Scientist: The site on this anti-sigma factor antagonist from Pseudonocardiaceae mixes exposed hydrophobic side chains with arginines and open backbone groups. How does a minibinder cover the greasy parts while satisfying the polar ones?

The target is: MKVRTDDRPDAVVLGVDGEIDGLTAPRLRAAIDAAYEQLDGRPLVVDLTDVTFLGSPGLQVLLDSAREAVHHRGFETLRIVVDHTRPVVRPIELTGLDAVLTLFHSVTDALDG

The starting binder is: MLRLRILVEKEGDRYRLQMAYNDPERLWEEGSFGILYQGADIKSEEELLRIIKENTKKFLEEARKQ

Folding the sequences together gives this model.
């Protein structure tokens, strides 16, 4: 799993590539935590377009991060990009987390949000 | 209520299977969701049914704990 940070004037974008499982989920959590310290009023976008596997530990990281944003007044929750044509969207849907996560179809859509 | 959700997709002569559970009334709570199985390239109906049975048993065990 690789995480790339794109520090843009209008957002911080974390591009995630590969598999998010019990071995790699802690690295994703650390990247999200670090990004939150650097937002300076910008939204955080987590781009899962190149993720090939998303297990329960990865879903828990996304949920925990979204919950933390909600508990901090004035913080916007993270924006999550998924390609709905790829299988990785299915675990999000089957667990019902699509009802509580903020999902977009592209980084462009997430930035316009 | 805790729900078991099963998605089976036929991809040519193979199957993709995803199994998960959730309680949509408790999404923020520990134990409110889990993935039981996700995989592709399942090559036969017999294998598909075996995997579904095994993971339905895991769901039932989880449901008894709650």
């Amino acid at each position: 799993m690789k995480v790339r940070t794109d520090d843009r004037p209008d957002a911080v974008v974390l591009g995630v590539d590969g598999e998010i499982d019990g071995l790699t989920a802690p690295r994703l959590r650390a990247a999200i935590d670090a990004a939150y310290e650097q937002l300076d009023g910008r939204p955080l976008v987590v781009d899962l377009t190149d993720v090939t596997f998303l297990g329960s530990p990865g879903l828990q990281v996304l949920l925990d991060s979204a919950r933390e944003a909600v508990h901090h007044r004035g913080f916007e929750t993270l924006r999550i990009v998924v390609d709905h044509t790829r299988p990785v969207v299915r675990p999000i849907e089957l667990t019902g987390l699509d009802a509580v996560l903020t999902l977009f179809h592209s980084v462009t859509d997430a930035l316009d949000g | 209520m805790l729900r078991l959700r099963i998605l089976v997709e036929k991809e040519g002569d193979r199957y993709r299977l995803q199994m998960a559970y959730n309680d949509p009334e408790r999404l923020w709570e520990e134990g409110s969701f889990g993935i039981l199985y996700q995989g592709a390239d399942i090559k036969s109906e017999e294998e598909l049914l075996r995997i579904i049975k095994e993971n339905t048993k895991k769901f039932l065990e989880e449901a008894r704990k709650q």

Colleague: We can compare each design with the incumbent, the best one so far. All structures and binding effects here are predicted by computer rather than measured.

Scientist: The first design combines Leu27→Ile and Ile35→Val. The binder's Leu27, in a loop, touches target Val100, while its Ile35, on strand three, touches target Gly55 and Leu59 and makes a backbone hydrogen bond to Ser56. What happens?

Colleague: Predicted affinity rises, and this becomes the incumbent. Ile27 reaches target Leu97 as well as Val100. Val35 keeps only the hydrogen bond, and binder Leu7 leaves target Leu94. The loop may fit its hydrophobic patch better, but this design cannot separate the two mutations.

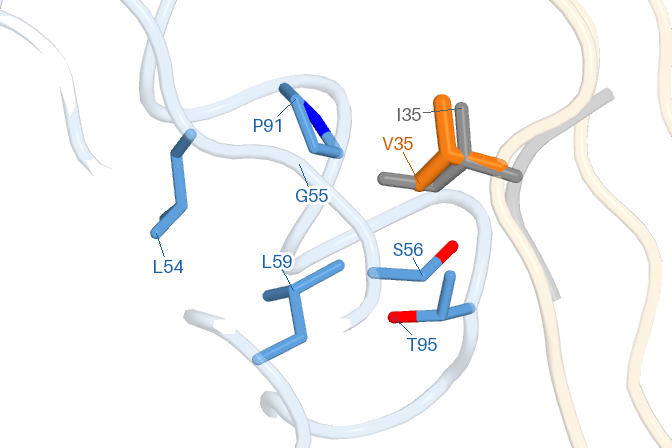
Ile35→Val, with the old side chain gray, the new one orange, and target residues including Gly55, Ser56 and Leu59 blue. Each close-up shows one of several predicted models, with close polar atoms joined by dashes; only those that persist from model to model count as bonds in the text.

Scientist: What about Trp28→Phe? This loop tryptophan lies against target Leu63, Ala66, Arg67 and Val100, and its backbone hydrogen-bonds to Arg67.

Colleague: It is a poorer predicted binder, so Trp28 stays. Phenylalanine keeps everything except the Ala66 contact, suggesting that the larger ring covers this helix more fully.

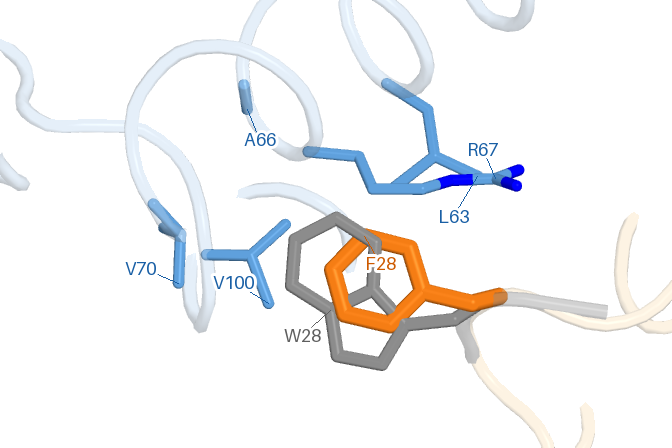
Trp28→Phe beside target Leu63, Ala66, Arg67 and Val100.

Scientist: On strand two, the binder's Gln18 rests against target Arg90. How does Gln18→Tyr fare?

Colleague: Predicted affinity is higher, and Tyr18 is carried forward. It touches target Arg90, Pro91 and Leu94, while binder Arg16 loses target Pro87. An uncharged polar side chain may suit this spot, though it is unclear how much the ring's extra contacts contribute.

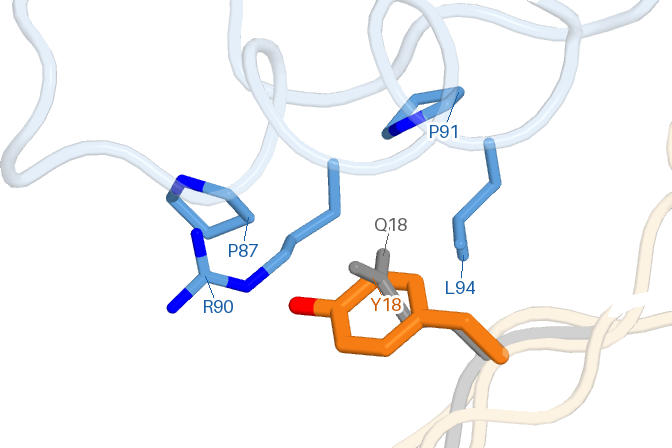
Gln18→Tyr near target Pro87, Arg90, Pro91 and Leu94.

Scientist: And Tyr18→Lys, replacing that ring against target Arg90, Pro91 and Leu94?

Colleague: That design is far less likely to bind, by the model, and is dropped. No reliable binding arrangement emerges. Repulsion between the lysine and target Arg90 is a plausible cause.

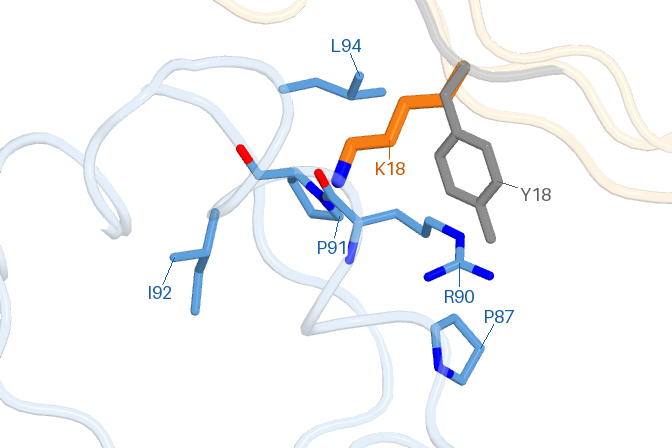
Tyr18→Lys, overlaid on the earlier pose, near target Arg90, Pro91 and Leu94.

Scientist: Tyr18→Asn swaps the same ring for a short amide. What follows?

Colleague: The mutation is predicted to stabilize the complex, giving a new incumbent. Asn18 touches only target Arg90, but the binder's Glu9 and Arg16 now lie against that arginine too, despite Arg16's like charge. Perhaps a small neutral residue lets its neighbors close around Arg90. Evidently the ring's extra contacts are dispensable.

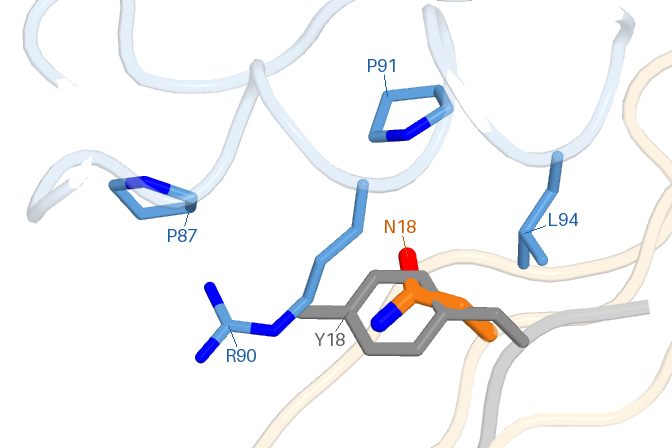
Tyr18→Asn with target Arg90, Pro91 and Leu94.

Scientist: The binder's Gln38, on strand three, touches target Phe53 and Pro91 and hydrogen-bonds to the backbone of Leu54. What does Gln38→Leu do?

Colleague: Predicted affinity falls sharply, so Gln38 stays. The model cannot place this binder with confidence. Leucine has no polar side-chain group, so losing the hydrogen bond is a likely reason.

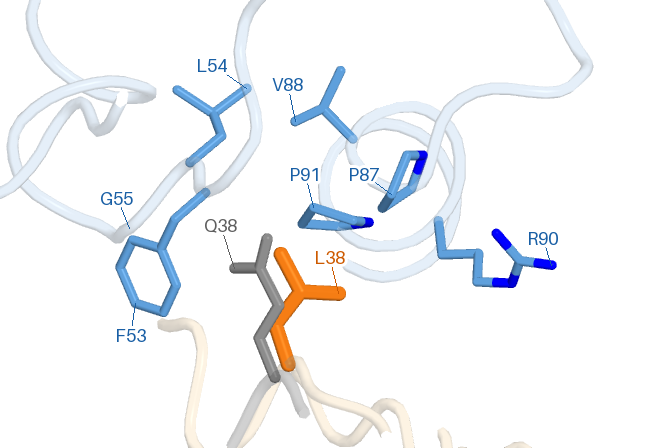
Gln38→Leu, overlaid on the earlier pose, near target Phe53, Leu54 and Pro91.

Scientist: Suppose that glutamine changes by Gln38→Glu, together with Arg5→Lys. The binder's Arg5, on strand one, touches target Leu94 and hydrogen-bonds to the backbone of Glu93.

Colleague: Predicted affinity is lower, and neither is kept. Glu38 retains glutamine's contacts, including the hydrogen bond, while Lys5 keeps Leu94 but loses the bond to Glu93. The cost could come from lysine's shorter reach, glutamate's charge beside nonpolar residues, or both.

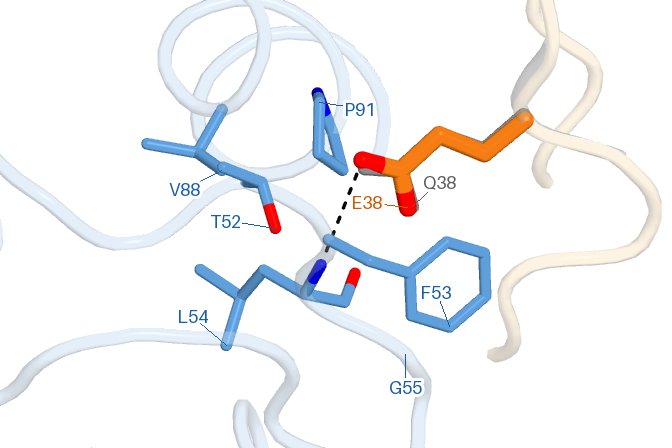
Gln38→Glu beside target Phe53, Leu54 and Pro91.

Scientist: Back in the binder's loop, Ile27 contacts target Leu97 and Val100. What comes of Ile27→Trp?

Colleague: It makes a much poorer predicted binder, and Ile27 remains. Trp27 touches only Val100, and its neighbor Trp28 loses target Ala66 and Val100. Two adjacent bulky rings probably cannot both settle onto this patch.

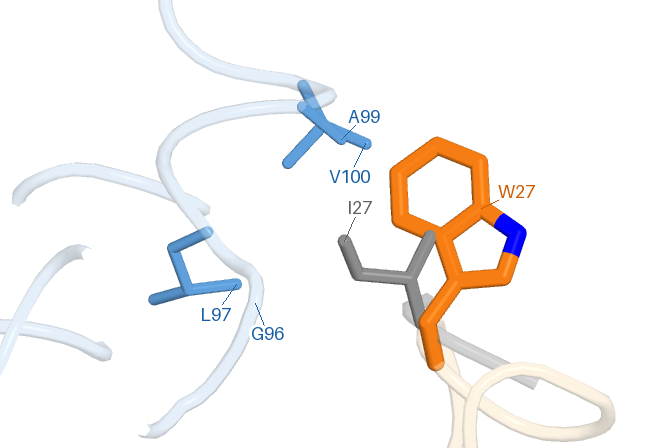
Ile27→Trp near target Leu97 and Val100.

Scientist: On strand one, the binder's Glu9 lies against target Arg90 and forms a salt bridge with it. How about Glu9→Asp?

Colleague: Predicted affinity falls, so the incumbent stands. Asp9 only grazes Arg90, and the salt bridge is gone. The charge is unchanged, but a side chain one carbon shorter seems unable to deliver it.

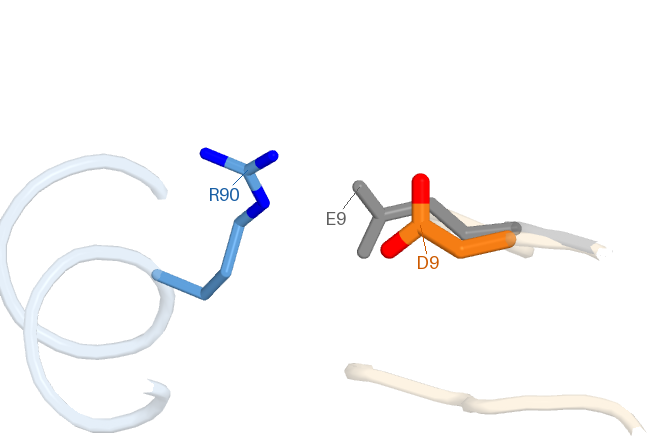
Glu9→Asp beside target Arg90.

Scientist: Gln38→Ile replaces the glutamine that contacts target Phe53, Pro91 and the Leu54 backbone. What is the result?

Colleague: It is predicted to destabilize the complex greatly and is discarded. Ile38 still touches Phe53 and Pro91 but makes no hydrogen bond, and the binder's Glu9 and Arg16 no longer press against target Arg90. Hydrophobic contact alone appears insufficient here.

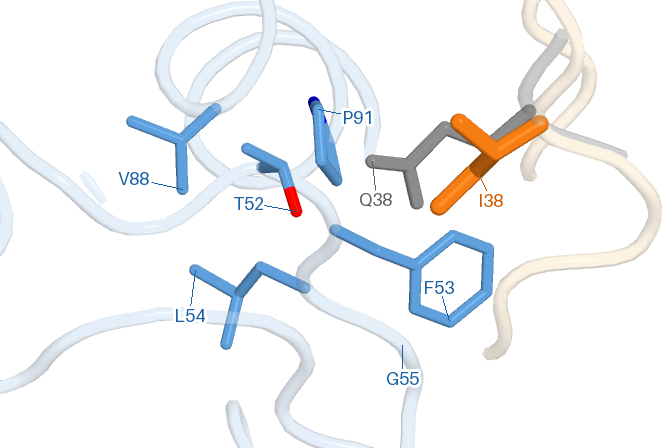
Gln38→Ile with target Phe53, Leu54 and Pro91.

Scientist: In the incumbent, Val35 touches target Gly55 and makes a backbone hydrogen bond to Ser56. What if Val35→Ile restores the starting residue?

Colleague: The design is less likely to bind, by the model, so Val35 stays. Isoleucine keeps both contacts and adds target Leu59 and Pro91, while binder Arg16 regains target Pro87. The contacts do not explain the preference for valine.

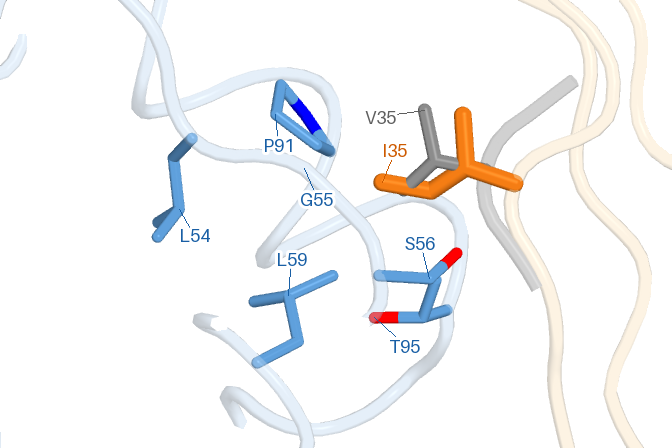
Val35→Ile among target Gly55, Ser56, Leu59 and Pro91.

Scientist: And Gln38→Val, putting a smaller residue where glutamine meets target Phe53, Leu54 and Pro91?

Colleague: Predicted affinity is far lower, and Gln38 is retained. Valine scarcely reaches Phe53 and Pro91 and lacks the bond to Leu54. Like leucine and isoleucine, it probably suffers from having no polar tip to offer that backbone.

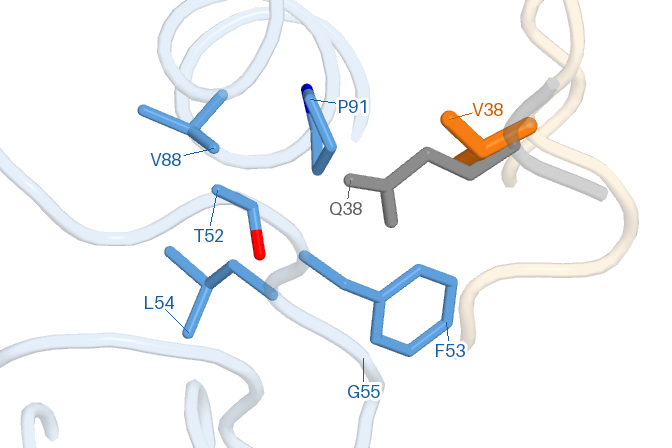
Gln38→Val near target Phe53, Leu54 and Pro91.

Scientist: Consider Arg5→Lys with Arg16→Tyr. The binder's Arg5 contacts target Glu93 and Leu94, and its Arg16, on strand two, sits against the like-charged target Arg90.

Colleague: Together they give a poorer predicted binder, leaving the incumbent unchanged. Lys5 again keeps Leu94 without the bond to Glu93, Tyr16 finds no lasting contact, and binder Glu9 loses its packing against Arg90. Those losses may outweigh any relief from repulsion, but neither mutation is tested alone.

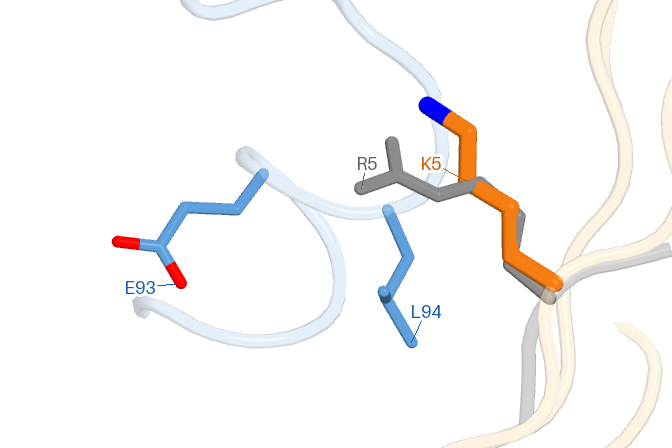
Arg5→Lys beside target Glu93 and Leu94.

Scientist: What about Ala20→Phe with Ile27→Val? The binder's Ala20, on strand two, touches target Leu94, and its Ile27 touches target Leu97 and Val100.

Colleague: Predicted affinity falls steeply, and both are dropped. The binder shifts: Phe20 meets target Ser56 and Thr95, while Val27 touches target Val100 and makes a backbone hydrogen bond to Arg67. New contacts form elsewhere, but binder Arg5 loses its bond to target Glu93, and binder Leu7 and Glu9 stop resting on target Arg90. The large ring may force the shift, though valine could contribute.

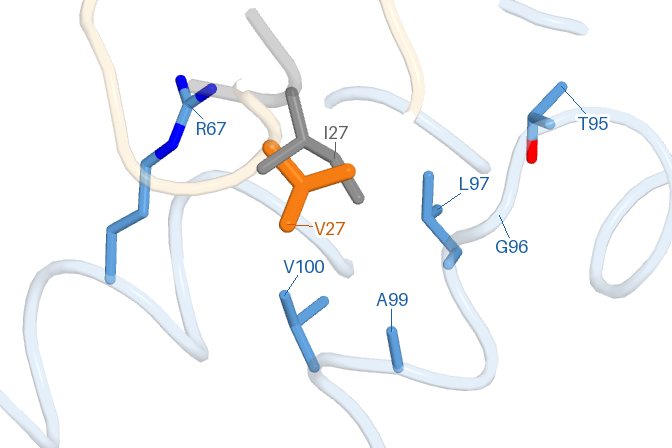
Ile27→Val near target Arg67, Leu97 and Val100.

Scientist: Another design pairs Asn18→Arg with Phe33→Asn. The binder's Asn18 touches target Arg90, and its Phe33, on strand three, sits among target Leu59, Gln60, Leu63, Thr95 and Leu97. How does it do?

Colleague: By the model, it is much less likely to bind, so the incumbent holds. There is no dependable structure to inspect. Removing a ring from a largely hydrophobic pocket and adding positive charge beside Arg90 could each be responsible.

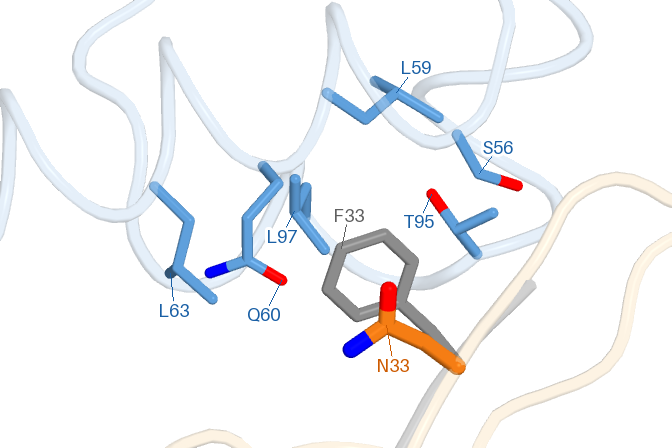
Phe33→Asn, overlaid on the earlier pose, among target Leu59, Leu63, Thr95 and Leu97.

Scientist: The binder's Glu11, on strand one, only brushes target Arg90. What does Glu11→His do?

Colleague: Predicted affinity is lower, so Glu11 stays. His11 makes no persistent contact with the target. The contacts say little, but glutamate may attract Arg90 from a distance.

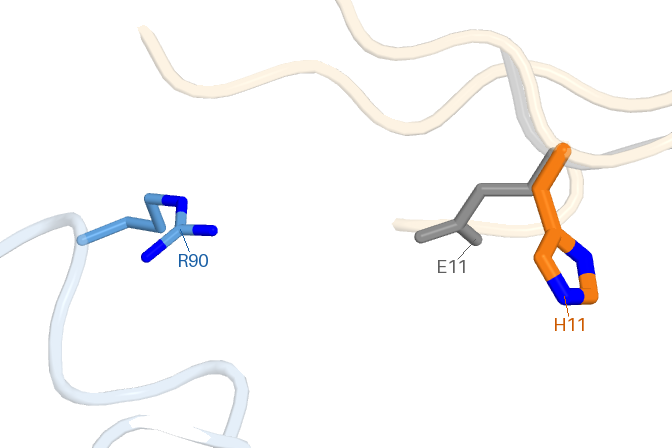
Glu11→His near target Arg90.

Scientist: Which design is best overall?

Colleague: The one carrying Gln18→Asn, Leu27→Ile and Ile35→Val relative to the start. It is a far better predicted binder than the starting design, with a confidently modelled interface.

Its sequence is: MLRLRILVEKEGDRYRLNMAYNDPERIWEEGSFGVLYQGADIKSEEELLRIIKENTKKFLEEARKQ

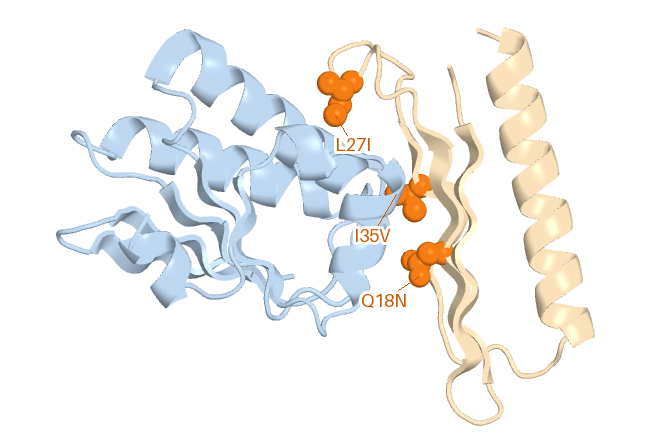
The final complex, with the target pale blue, the binder pale orange, and side chains that differ from the start as orange spheres.

Scientist: So what does this target want from a binder?

Colleague: The predictions favor closely fitted hydrophobic cover, with the binder's Ile27, Trp28 and Phe33 over target Leu59, Leu63, Leu97 and Val100, and valine rather than isoleucine at binder position 35. They also favor polar side chains that reach the target's backbone: Gln38 to target Leu54, and probably Arg5 to target Glu93. Around target Arg90, they prefer binder glutamates at 9 and 11 and a small neutral amide at 18.

On the binder, they argue against aliphatic residues at 38, positive charge at 18, a shortened acid at 9, and a bulky ring at 27 or possibly 20. The evidence for positions 5, 20 and 33 comes only from paired mutations. Overall, predicted affinity seems to depend more on suitable length, charge and hydrogen bonding than on simply adding contacts.